# Shaping a nanobody against a gamma-butyrobetaine hydroxylase-like domain

A glutamate sits on a strand in this binding site, its negatively charged side chain able to accept hydrogen bonds from several directions. Around it, strands and loops mix nonpolar and charged residues. The target is a gamma-butyrobetaine hydroxylase-like N-terminal domain-containing protein from Planctomycetota, possibly just one domain of it, and the binder is a 120-residue nanobody.

Target sequence: MSVKPKHIDVKRDKSLQIDWSDGRVSVYEIRYLRKMSPSAEEKKLREEMRNNPLTILPSGRDDQNLLIENVELVGNYAIRIFFSDGHHTGIYSWSYLRSLDATNNENTHSD

Starting nanobody: QLQLVESGGGLVQAGGSLRLSCTASGFTNRMGWFRQGPGKEREFVASISYTGVYIYYADSVKGRFTISRDNAKNTLYLQMNSLKSEDTAVYYCAAKTLRIEPFTNYYDYWGKGTRVTVSS

Here is the predicted structure of the unmutated complex.
């Protein structure tokens, strides 16, 4: 079987932490998860930004008070994240979360 | 240990109102009300997210009950209007952290309950 979460913990208004079955621990900032939501609308916006750096971002996206209100399992392969701005259409697969962790850690990780 | 203490239960005539309260000893995320009538399984009544953006009601109470919370006081409320005899139950406050373990879909902390009796 592929890598799966053993434990998922949300630290209120800071981060989501996942302890993986292979022993890895991933930590995601809440606003990063919201920005990188895999919903169809968010994917389209990210593609527009990639192709046109002058893309106008919808307001409210960088809310400093953004929280995760709930996390629900979707089958055996993903979670749905419920944000305090009402966004809850993103389904984060285990592989997607692992890909986000690698990208995020490369920008902030130093040995 | 997180503790939840319900209050506000009692005897009320059908058509009347009651307001239940639940005070938490510390931080909670999602909170909810459940009830168990005589000889019945415990059933969901209502739940509310920390900010109140996500509120859910059982169909049997929709339009009659209102869930709310005051995070400054760590207190959950249930305003129950237009009470019916079938609302007679022990009402339980429940709280859930955002800790997700596979195949868990229940609340982590429960109060001891407060009895509501609706007379006809």
């Amino acid at each position: 079987m592929s890598v799966k979460p053993k434990h998922i913990d949300v630290k209120r208004d800071k981060s989501l932490q996942i302890d993986w079955s292979d022993g890895r621990v991933s930590v995601y900032e809440i606003r990063y998860l919201r920005k990188m939501s895999p919903s169809a609308e968010e994917k389209k916006l990210r593609e527009e930004m990639r192709n046109n750096p002058l893309t106008i971002l919808p307001s409210g996206r960088d809310d400093q008070n953004l929280l995760i209100e709930n996390v629900e399992l979707v089958g055996n392969y993903a979670i749905r994240i419920f944000f305090s701005d009402g966004h809850h259409t993103g389904i984060y697969s285990w592989s997607y979360l692992r890909s986000l962790d690698a990208t995020n850690n490369e920008n902030t990780h130093s040995d | 240990q997180l503790q939840l203490v319900e209050s506000g239960g009692g005897l009320v005539q059908a058509g009347g109102s009651l307001r239940l309260s639940c005070t938490a000893s510390g931080f909670t995320n999602r909170m909810g009300w459940f009830r168990q009538g005589p000889g019945k399984e415990r059933e969901f009544v209502a739940s509310i997210s920390y900010t109140g953006v996500y509120i859910y009601y059982a169909d049997s109470v929709k339009g009659r009950f209102t869930i709310s919370r005051d995070n400054a006081k760590n207190t959950l409320y249930l305003q129950m209007n237009s009470l019916k005899s079938e609302d007679t139950a022990v009402y339980y406050c429940a709280a859930k952290t955002l800790r997700i373990e596979p195949f868990t879909n229940y609340y982590d902390y429960w109060g001891k309950g407060t009895r509501v009796t609706v007379s006809s």

Every structure and every effect on binding described here is computed by a model, not measured. Numbering is sequential along each chain and follows no antibody scheme. Target residues are always identified as such; all others belong to the nanobody. Each step applies its swaps together to the working design, the best one so far.

## The first binding loop and the target's R12

Step 1. The starting nanobody has no reliable placement on the target, so its contacts cannot be assigned. What do F27->Y and Y106->E do?

Prediction: The variant ranks better and becomes the working design. Y27 rests against the target's R12, while E106 makes no lasting contact. A tyrosine suits an arginine neighbour, offering both an aromatic face and a polar tip. That may explain the gain, although the two swaps are not tested separately.

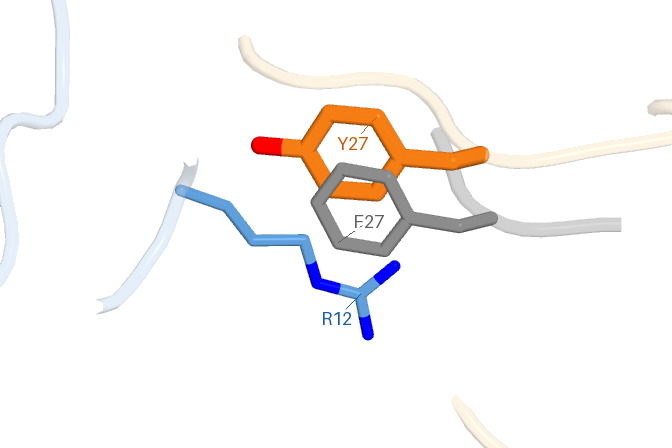
F27->Y beside the target's R12, with the old side chain in gray, the new one in orange and target residues in blue. Throughout, dashed lines are the polar contacts of just the one model drawn; the discussion ignores those that don't recur across predictions.

## The second binding loop and the surface around the target's E69

Step 2. S49 hydrogen-bonds to the target's E69. Y54 lies against the target's E69, F82, F83, G86 and H88 and hydrogen-bonds to the target backbone at F83, G86 and H87. N105 touches the target's E72 and L73, bonding to the latter's backbone. How does a variant with S49->R, Y54->W and N105->R fare?

Prediction: It comes out far behind, and the model can no longer place it reliably. Each swap puts a larger side chain where a hydrogen bond sits, probably disturbing a close fit.

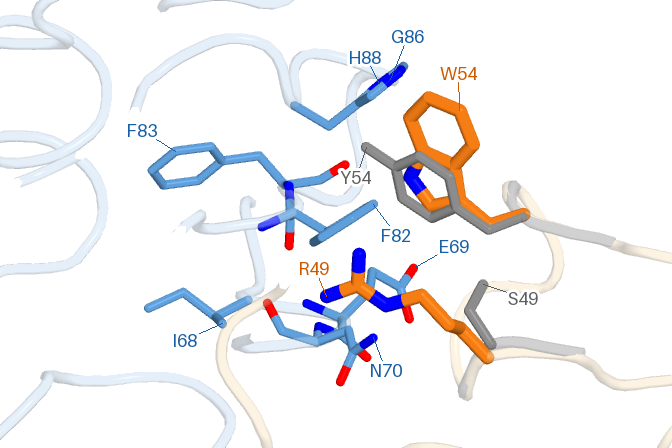
Y54->W and S49->R, overlaid on the earlier design's pose, near the target's E69, F82, F83, G86 and H88.

Step 3. L98 pairs its backbone with that of the target's V10 and touches the target's V10 and N70. P102 has no consistent partner, whereas Y54 has its broad set of contacts. What follows from Y54->H, L98->I and P102->D?

Prediction: Predicted binding is far weaker, with no trustworthy pose. Histidine is shorter than tyrosine and may not reach the same backbone groups, though the other swaps could also contribute.

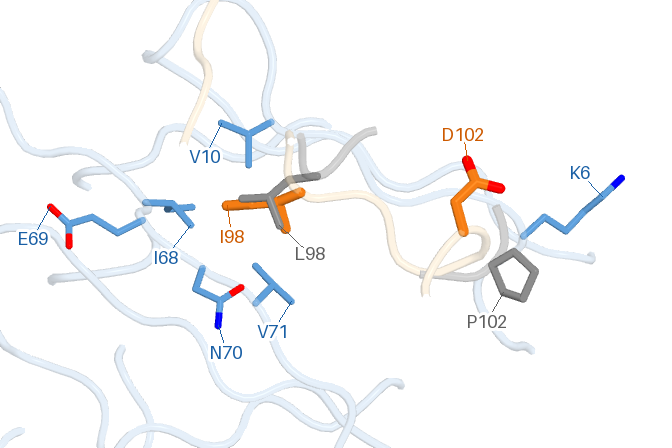
L98->I and P102->D, with the target's K6, V10, N70 and V71.

Step 4. F103 sits against the target's I8, V71, E72 and L73, and Y54 against the target's strand and loop around F83. What is the effect of Y54->R with F103->L?

Prediction: The pair is predicted to impair binding severely, leaving the placement uncertain. Arginine can donate hydrogen bonds, but its flexible chain is probably a poor substitute for a rigid ring. The leucine's share in the loss is unknown.

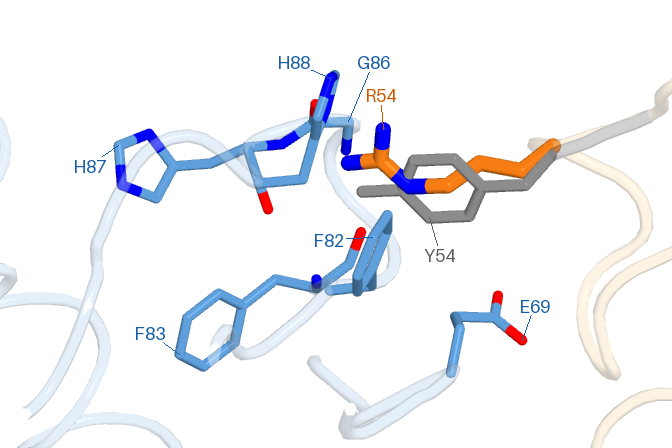
Y54->R, superimposed on the earlier pose, among the target's E69, F82, F83, G86, H87 and H88.

Step 5. Y56 only grazes the target's F82, a residue that Y54 contacts more fully. Where do Y54->I and Y56->L leave the design?

Prediction: It ranks far worse and has no dependable pose. Isoleucine stays hydrophobic but lacks both ring and hydroxyl. Every variant that replaces Y54 falls far behind, which suggests that its combination of packing and hydrogen bonding matters, even though it never changes alone. The working design remains that of step 1.

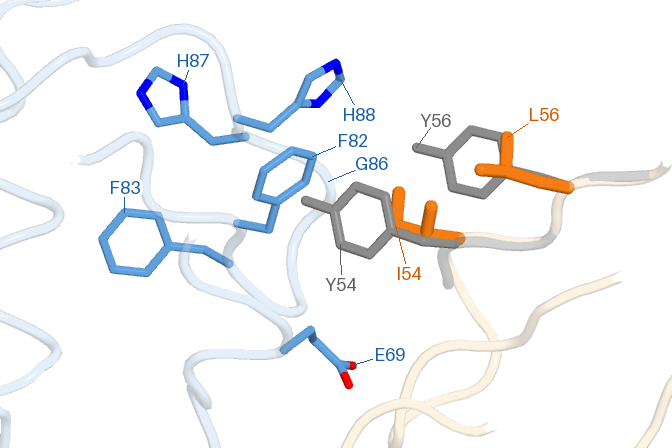
Y54->I and Y56->L, laid onto the earlier pose, beside the target's E69, F82, F83 and H88.

Step 6. T51 hydrogen-bonds to the target's E69 through both backbone and side chain. E101 touches and hydrogen-bonds to the target's H7. What happens with T51->N and E101->D?

Prediction: This variant lands far behind, without a settled position on the target. Both swaps look mild, but hydrogen bonds depend on distance and angle. An asparagine amide may not meet the glutamate as the threonine hydroxyl does.

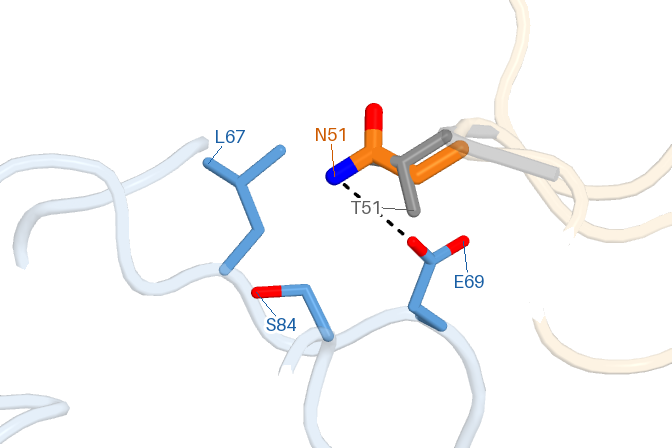
T51->N next to the target's L67, E69 and S84.

## The third binding loop and its neighbours

Step 7. F103 and N105 both touch the target's E72 and L73, and N105 also bonds to the backbone there. How do F103->Y and N105->M affect the ranking?

Prediction: The design ranks far worse, and no reliable pose emerges. Methionine lacks asparagine's amide, so a lost hydrogen bond is a plausible cause. The added hydroxyl at position 103 may also fit poorly.

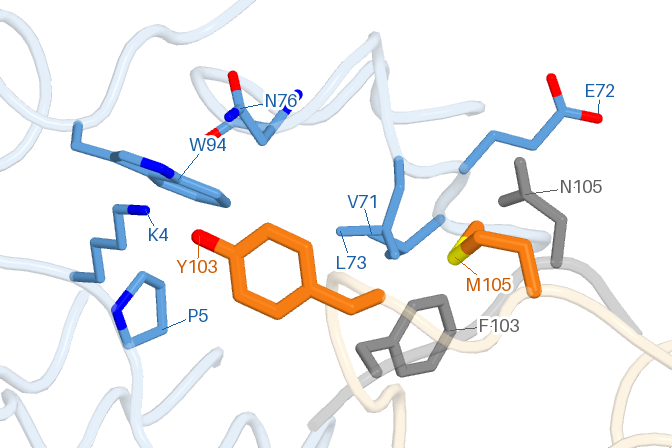
F103->Y and N105->M, overlaid on the earlier pose, near the target's P5, V71, E72 and L73.

Step 8. T51 is bonded to the target's E69, and E101 to the target's H7. What comes of pairing T51->N with the charge reversal E101->R?

Prediction: Binding is predicted to be far weaker, and the placement is again unresolved. Steps 6 and 8 put opposite charges at position 101 with similar results, so suspicion falls on their shared asparagine, without proof.

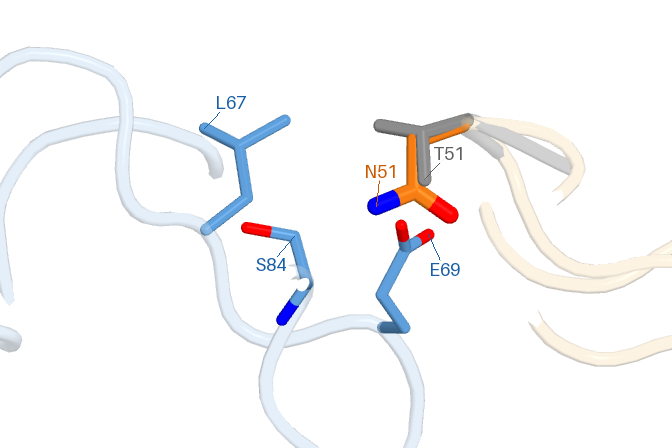
T51->N, superimposed on the earlier pose, with the target's L67, E69 and S84.

Step 9. R30 brushes the target's E69 and N70, and K96 hydrogen-bonds to the target's N70. What do R30->D and K96->F bring?

Prediction: They are predicted to impair binding greatly, and the model finds no convincing arrangement. The phenylalanine side chain cannot replace lysine's hydrogen bond, and the aspartate may be repelled by the target's E69.

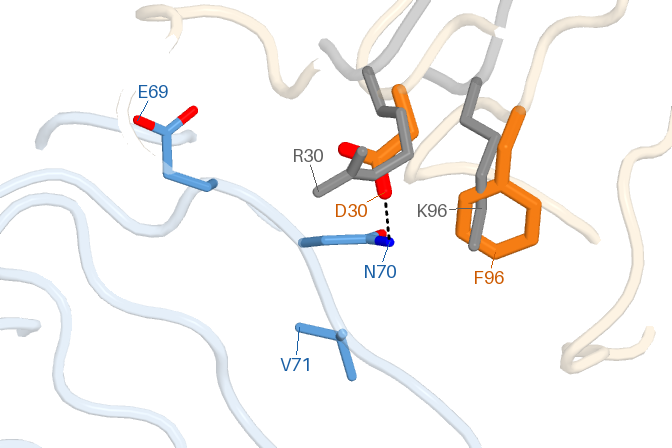
R30->D and K96->F beside the target's E69, N70 and V71.

Step 10. E101 bonds to the target's H7, while P102 has no regular contact. How does the design respond to E101->W and P102->Y?

Prediction: It ranks about level, and the working design stays as it is. W101 loses the hydrogen bond but lies against the target's K6 and H7, and Y102 finds no steady partner. Elsewhere, Y50 gains contact with the target's R12. New packing may offset the lost bond, or that bond may matter little.

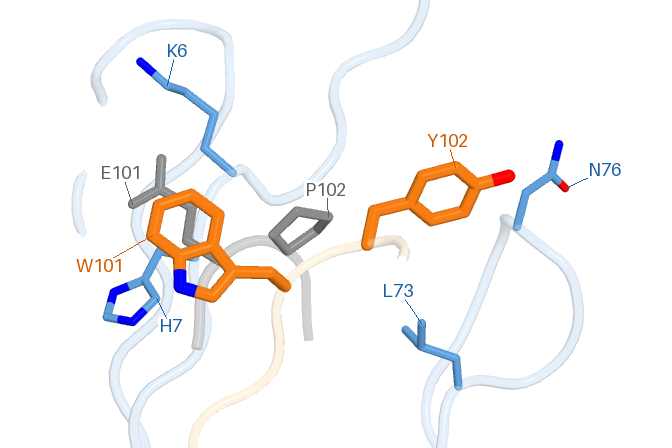
E101->W and P102->Y, with the target's K6, H7, L73 and N76.

Step 11. F103 covers a largely nonpolar patch that includes the target's I8 and V71, and N105 bonds to the backbone of the target's L73. What results from F103->T and N105->D?

Prediction: The variant comes out far behind, with no credible pose. Aspartate gives up asparagine's hydrogen-bond donor and brings negative charge near the target's E72. This fits the losses seen with arginine and methionine at position 105, although the threonine may share the blame.

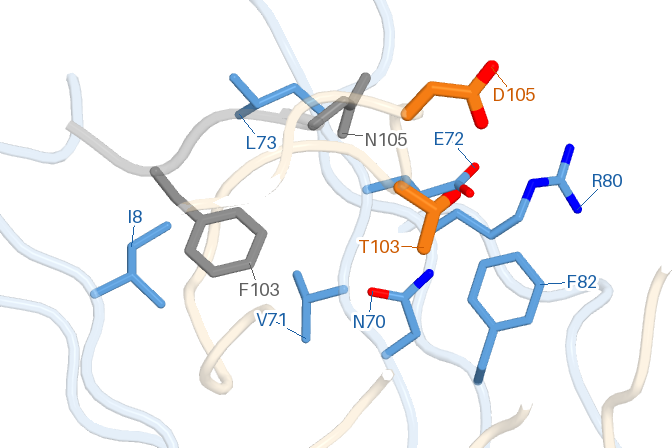
F103->T and N105->D, laid onto the earlier pose, near the target's I8, V71, E72 and L73.

## The target's R12, E69 and S84 loop

Step 12. Y27 leans on the target's R12, and T51 both packs against and bonds to the target's E69. What do Y27->F and T51->S change?

Prediction: Predicted binding is weaker, and the pose becomes unreliable. Only a hydroxyl and a methyl group are removed, so at least one of them appears to help seat the nanobody. E106, still present, is not enough to preserve the pose.

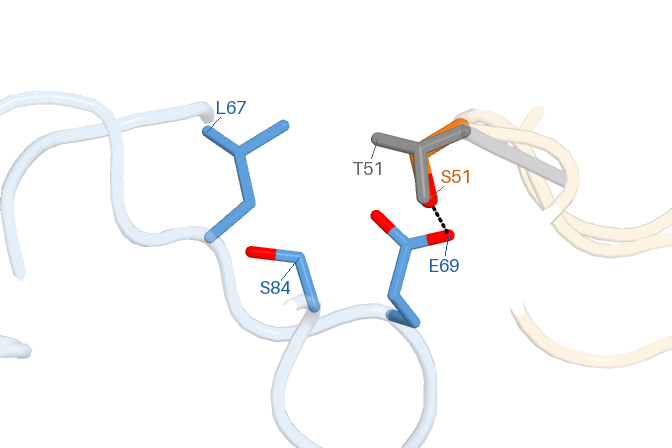
T51->S beside the target's L67, E69 and S84.

Step 13. R30 makes glancing contact with the target's E69 and N70, as V53 does with the target's E69, S84 and G86. How do R30->M and V53->R fare?

Prediction: The variant comes out far ahead, and both swaps enter the working design. M30 packs against the target's N70. R53 hydrogen-bonds to the backbone of the target's S84 and lies along the target's D85 and G86. Y50 leaves the target's L67 to touch and hydrogen-bond to the target's R12. The gain probably comes from turning marginal contacts into fuller ones, with arginine's reach and charge suiting a loop that carries an aspartate.

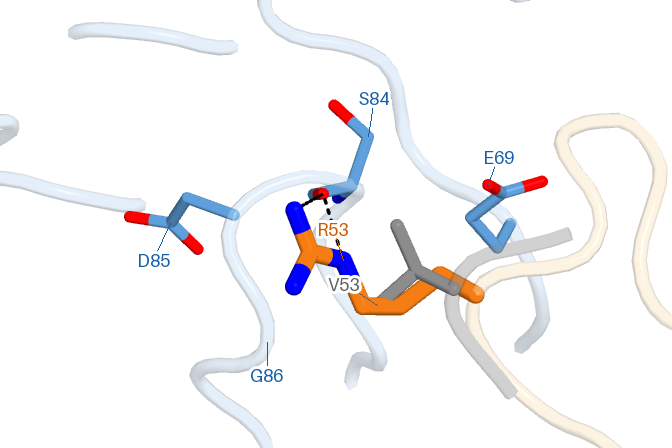
V53->R with the target's E69, S84, D85 and G86.

Step 14. Y50 engages the target's R12, Y50 and T51 both bond to the target's E69, and R53 bonds to the target backbone at S84. What is the result of Y50->M, T51->I and R53->K?

Prediction: The design ranks worse, so the swaps are dropped. The backbone bonds from positions 50 and 51 to the target's E69 survive. However, M50 does not engage the target's R12, and I51 touches the target's E69 and S84 without a side-chain bond. K53 touches only the target's G86, and E101 stops packing against the target's H7. The missing hydrogen bonds are the likely cost.

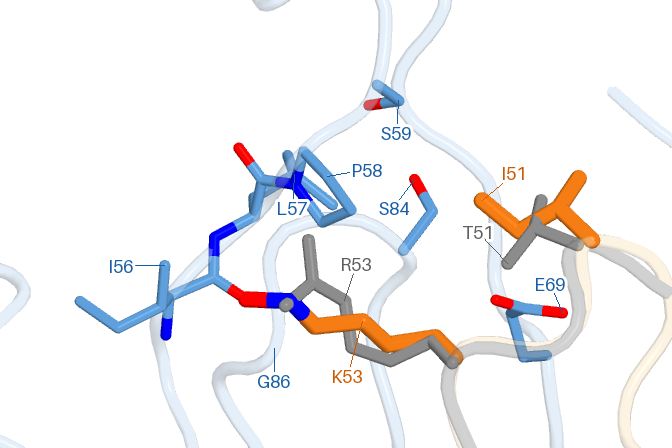
R53->K and T51->I, with the old binder laid onto the new pose, near target residues including E69, S84 and G86.

## The strands carrying the target's V10 and N70

Step 15. N29 skims the target's R12, I68 and E69. L98 touches the target's V10, N70 and V71 and pairs backbones with the first of these. F103 contacts the target's I8, V71, E72 and L73. What follows from N29->L, L98->E and F103->H?

Prediction: Together they are predicted to improve binding, and the working design takes all three. L29 packs against the target's V10. E98 keeps the backbone pairing and contact with that valine, while H103 only brushes the target's L73. I100 gains contact with the target's V10 and V71, Y50 returns to the target's L67, and E101 loses its packing against the target's H7.

Nonpolar packing by L29 and I100 may outweigh what is given up. F103 is evidently replaceable in this setting, which points further toward Y54 and N105 as the causes in steps 4, 7 and 11.

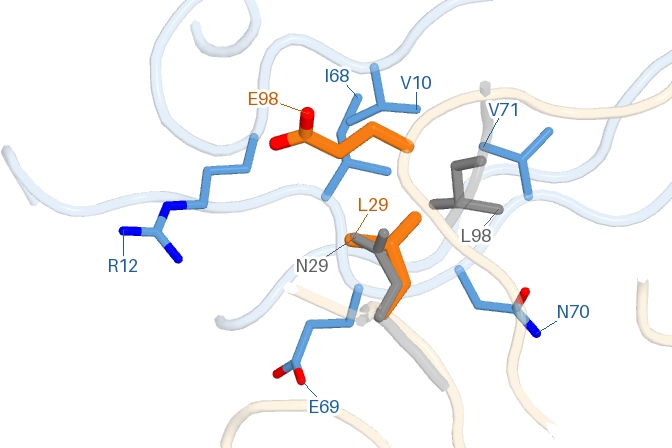
L98->E and N29->L around the target's V10, R12, N70 and V71.

Step 16. M30 rests on the target's N70, and P102 now touches the target's P5. How does a variant with M30->P and P102->D compare?

Prediction: It ranks far worse and is set aside. P30 still touches the target's N70, but D102 has no stable contact, and I100 loses the target's V10. Y27 gains a hydrogen bond to the backbone of the target's R12, and L29 gains packing against that arginine. These shifts do not readily explain so large a drop. Proline may constrain the first loop, or aspartate may unsettle the third.

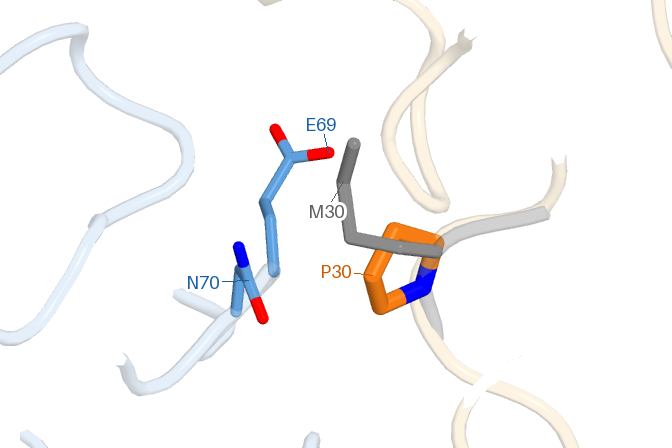
M30->P beside the target's E69 and N70.

## The whole interface

The best design overall is that of step 15, carrying F27->Y, N29->L, R30->M, V53->R, L98->E, F103->H and Y106->E. It ranks far better than the start, and its predicted interface is moderately confident.

Final nanobody: QLQLVESGGGLVQAGGSLRLSCTASGYTLMMGWFRQGPGKEREFVASISYTGRYIYYADSVKGRFTISRDNAKNTLYLQMNSLKSEDTAVYYCAAKTERIEPHTNEYDYWGKGTRVTVSS

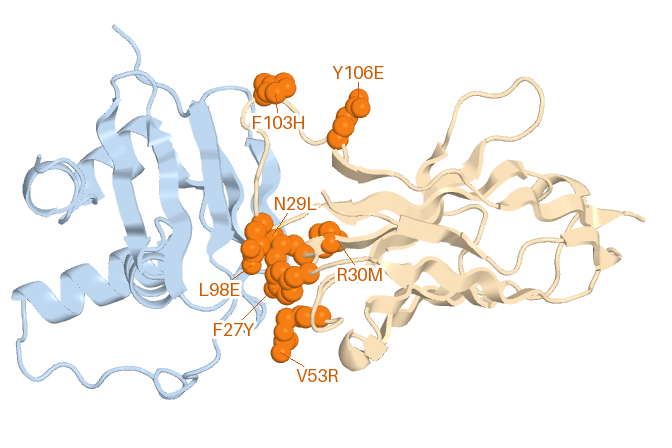
The final complex, with the target in pale blue, the binder in pale orange and side chains that differ from the start as orange spheres.

## What this target wants from a binder

Around the target's E69, the predictions favor small hydroxyl-bearing side chains, S49 and T51, supported by backbone hydrogen bonds from positions 50 and 51. Beside them, they favor tyrosine at 54 and arginine at 53, which bond to the target backbone between F83 and G86.

The third loop pairs its backbone with the target's I8 and V10 through positions 100 and 98. The predictions favor nonpolar packing on that valine from L29 and I100, with polar partners alongside: K96 for the target's N70 and V71 backbone, R99 for the target's H7, and N105 for the target's L73 backbone. Y27 against the target's R12 and M30 against the target's N70 extend the interface. R99 and I100 are never swapped, so their roles rest on modelled contacts alone.

Positions 98, 101 and 103 each accept a very different side chain in at least one combination. The predictions disfavor variants that replace Y54, T51 or N105, put bulky groups at 49 or 96, or introduce aspartate at 30 or 102 or proline at 30. Because every step combines swaps, each of these preferences is an inference from the overall pattern.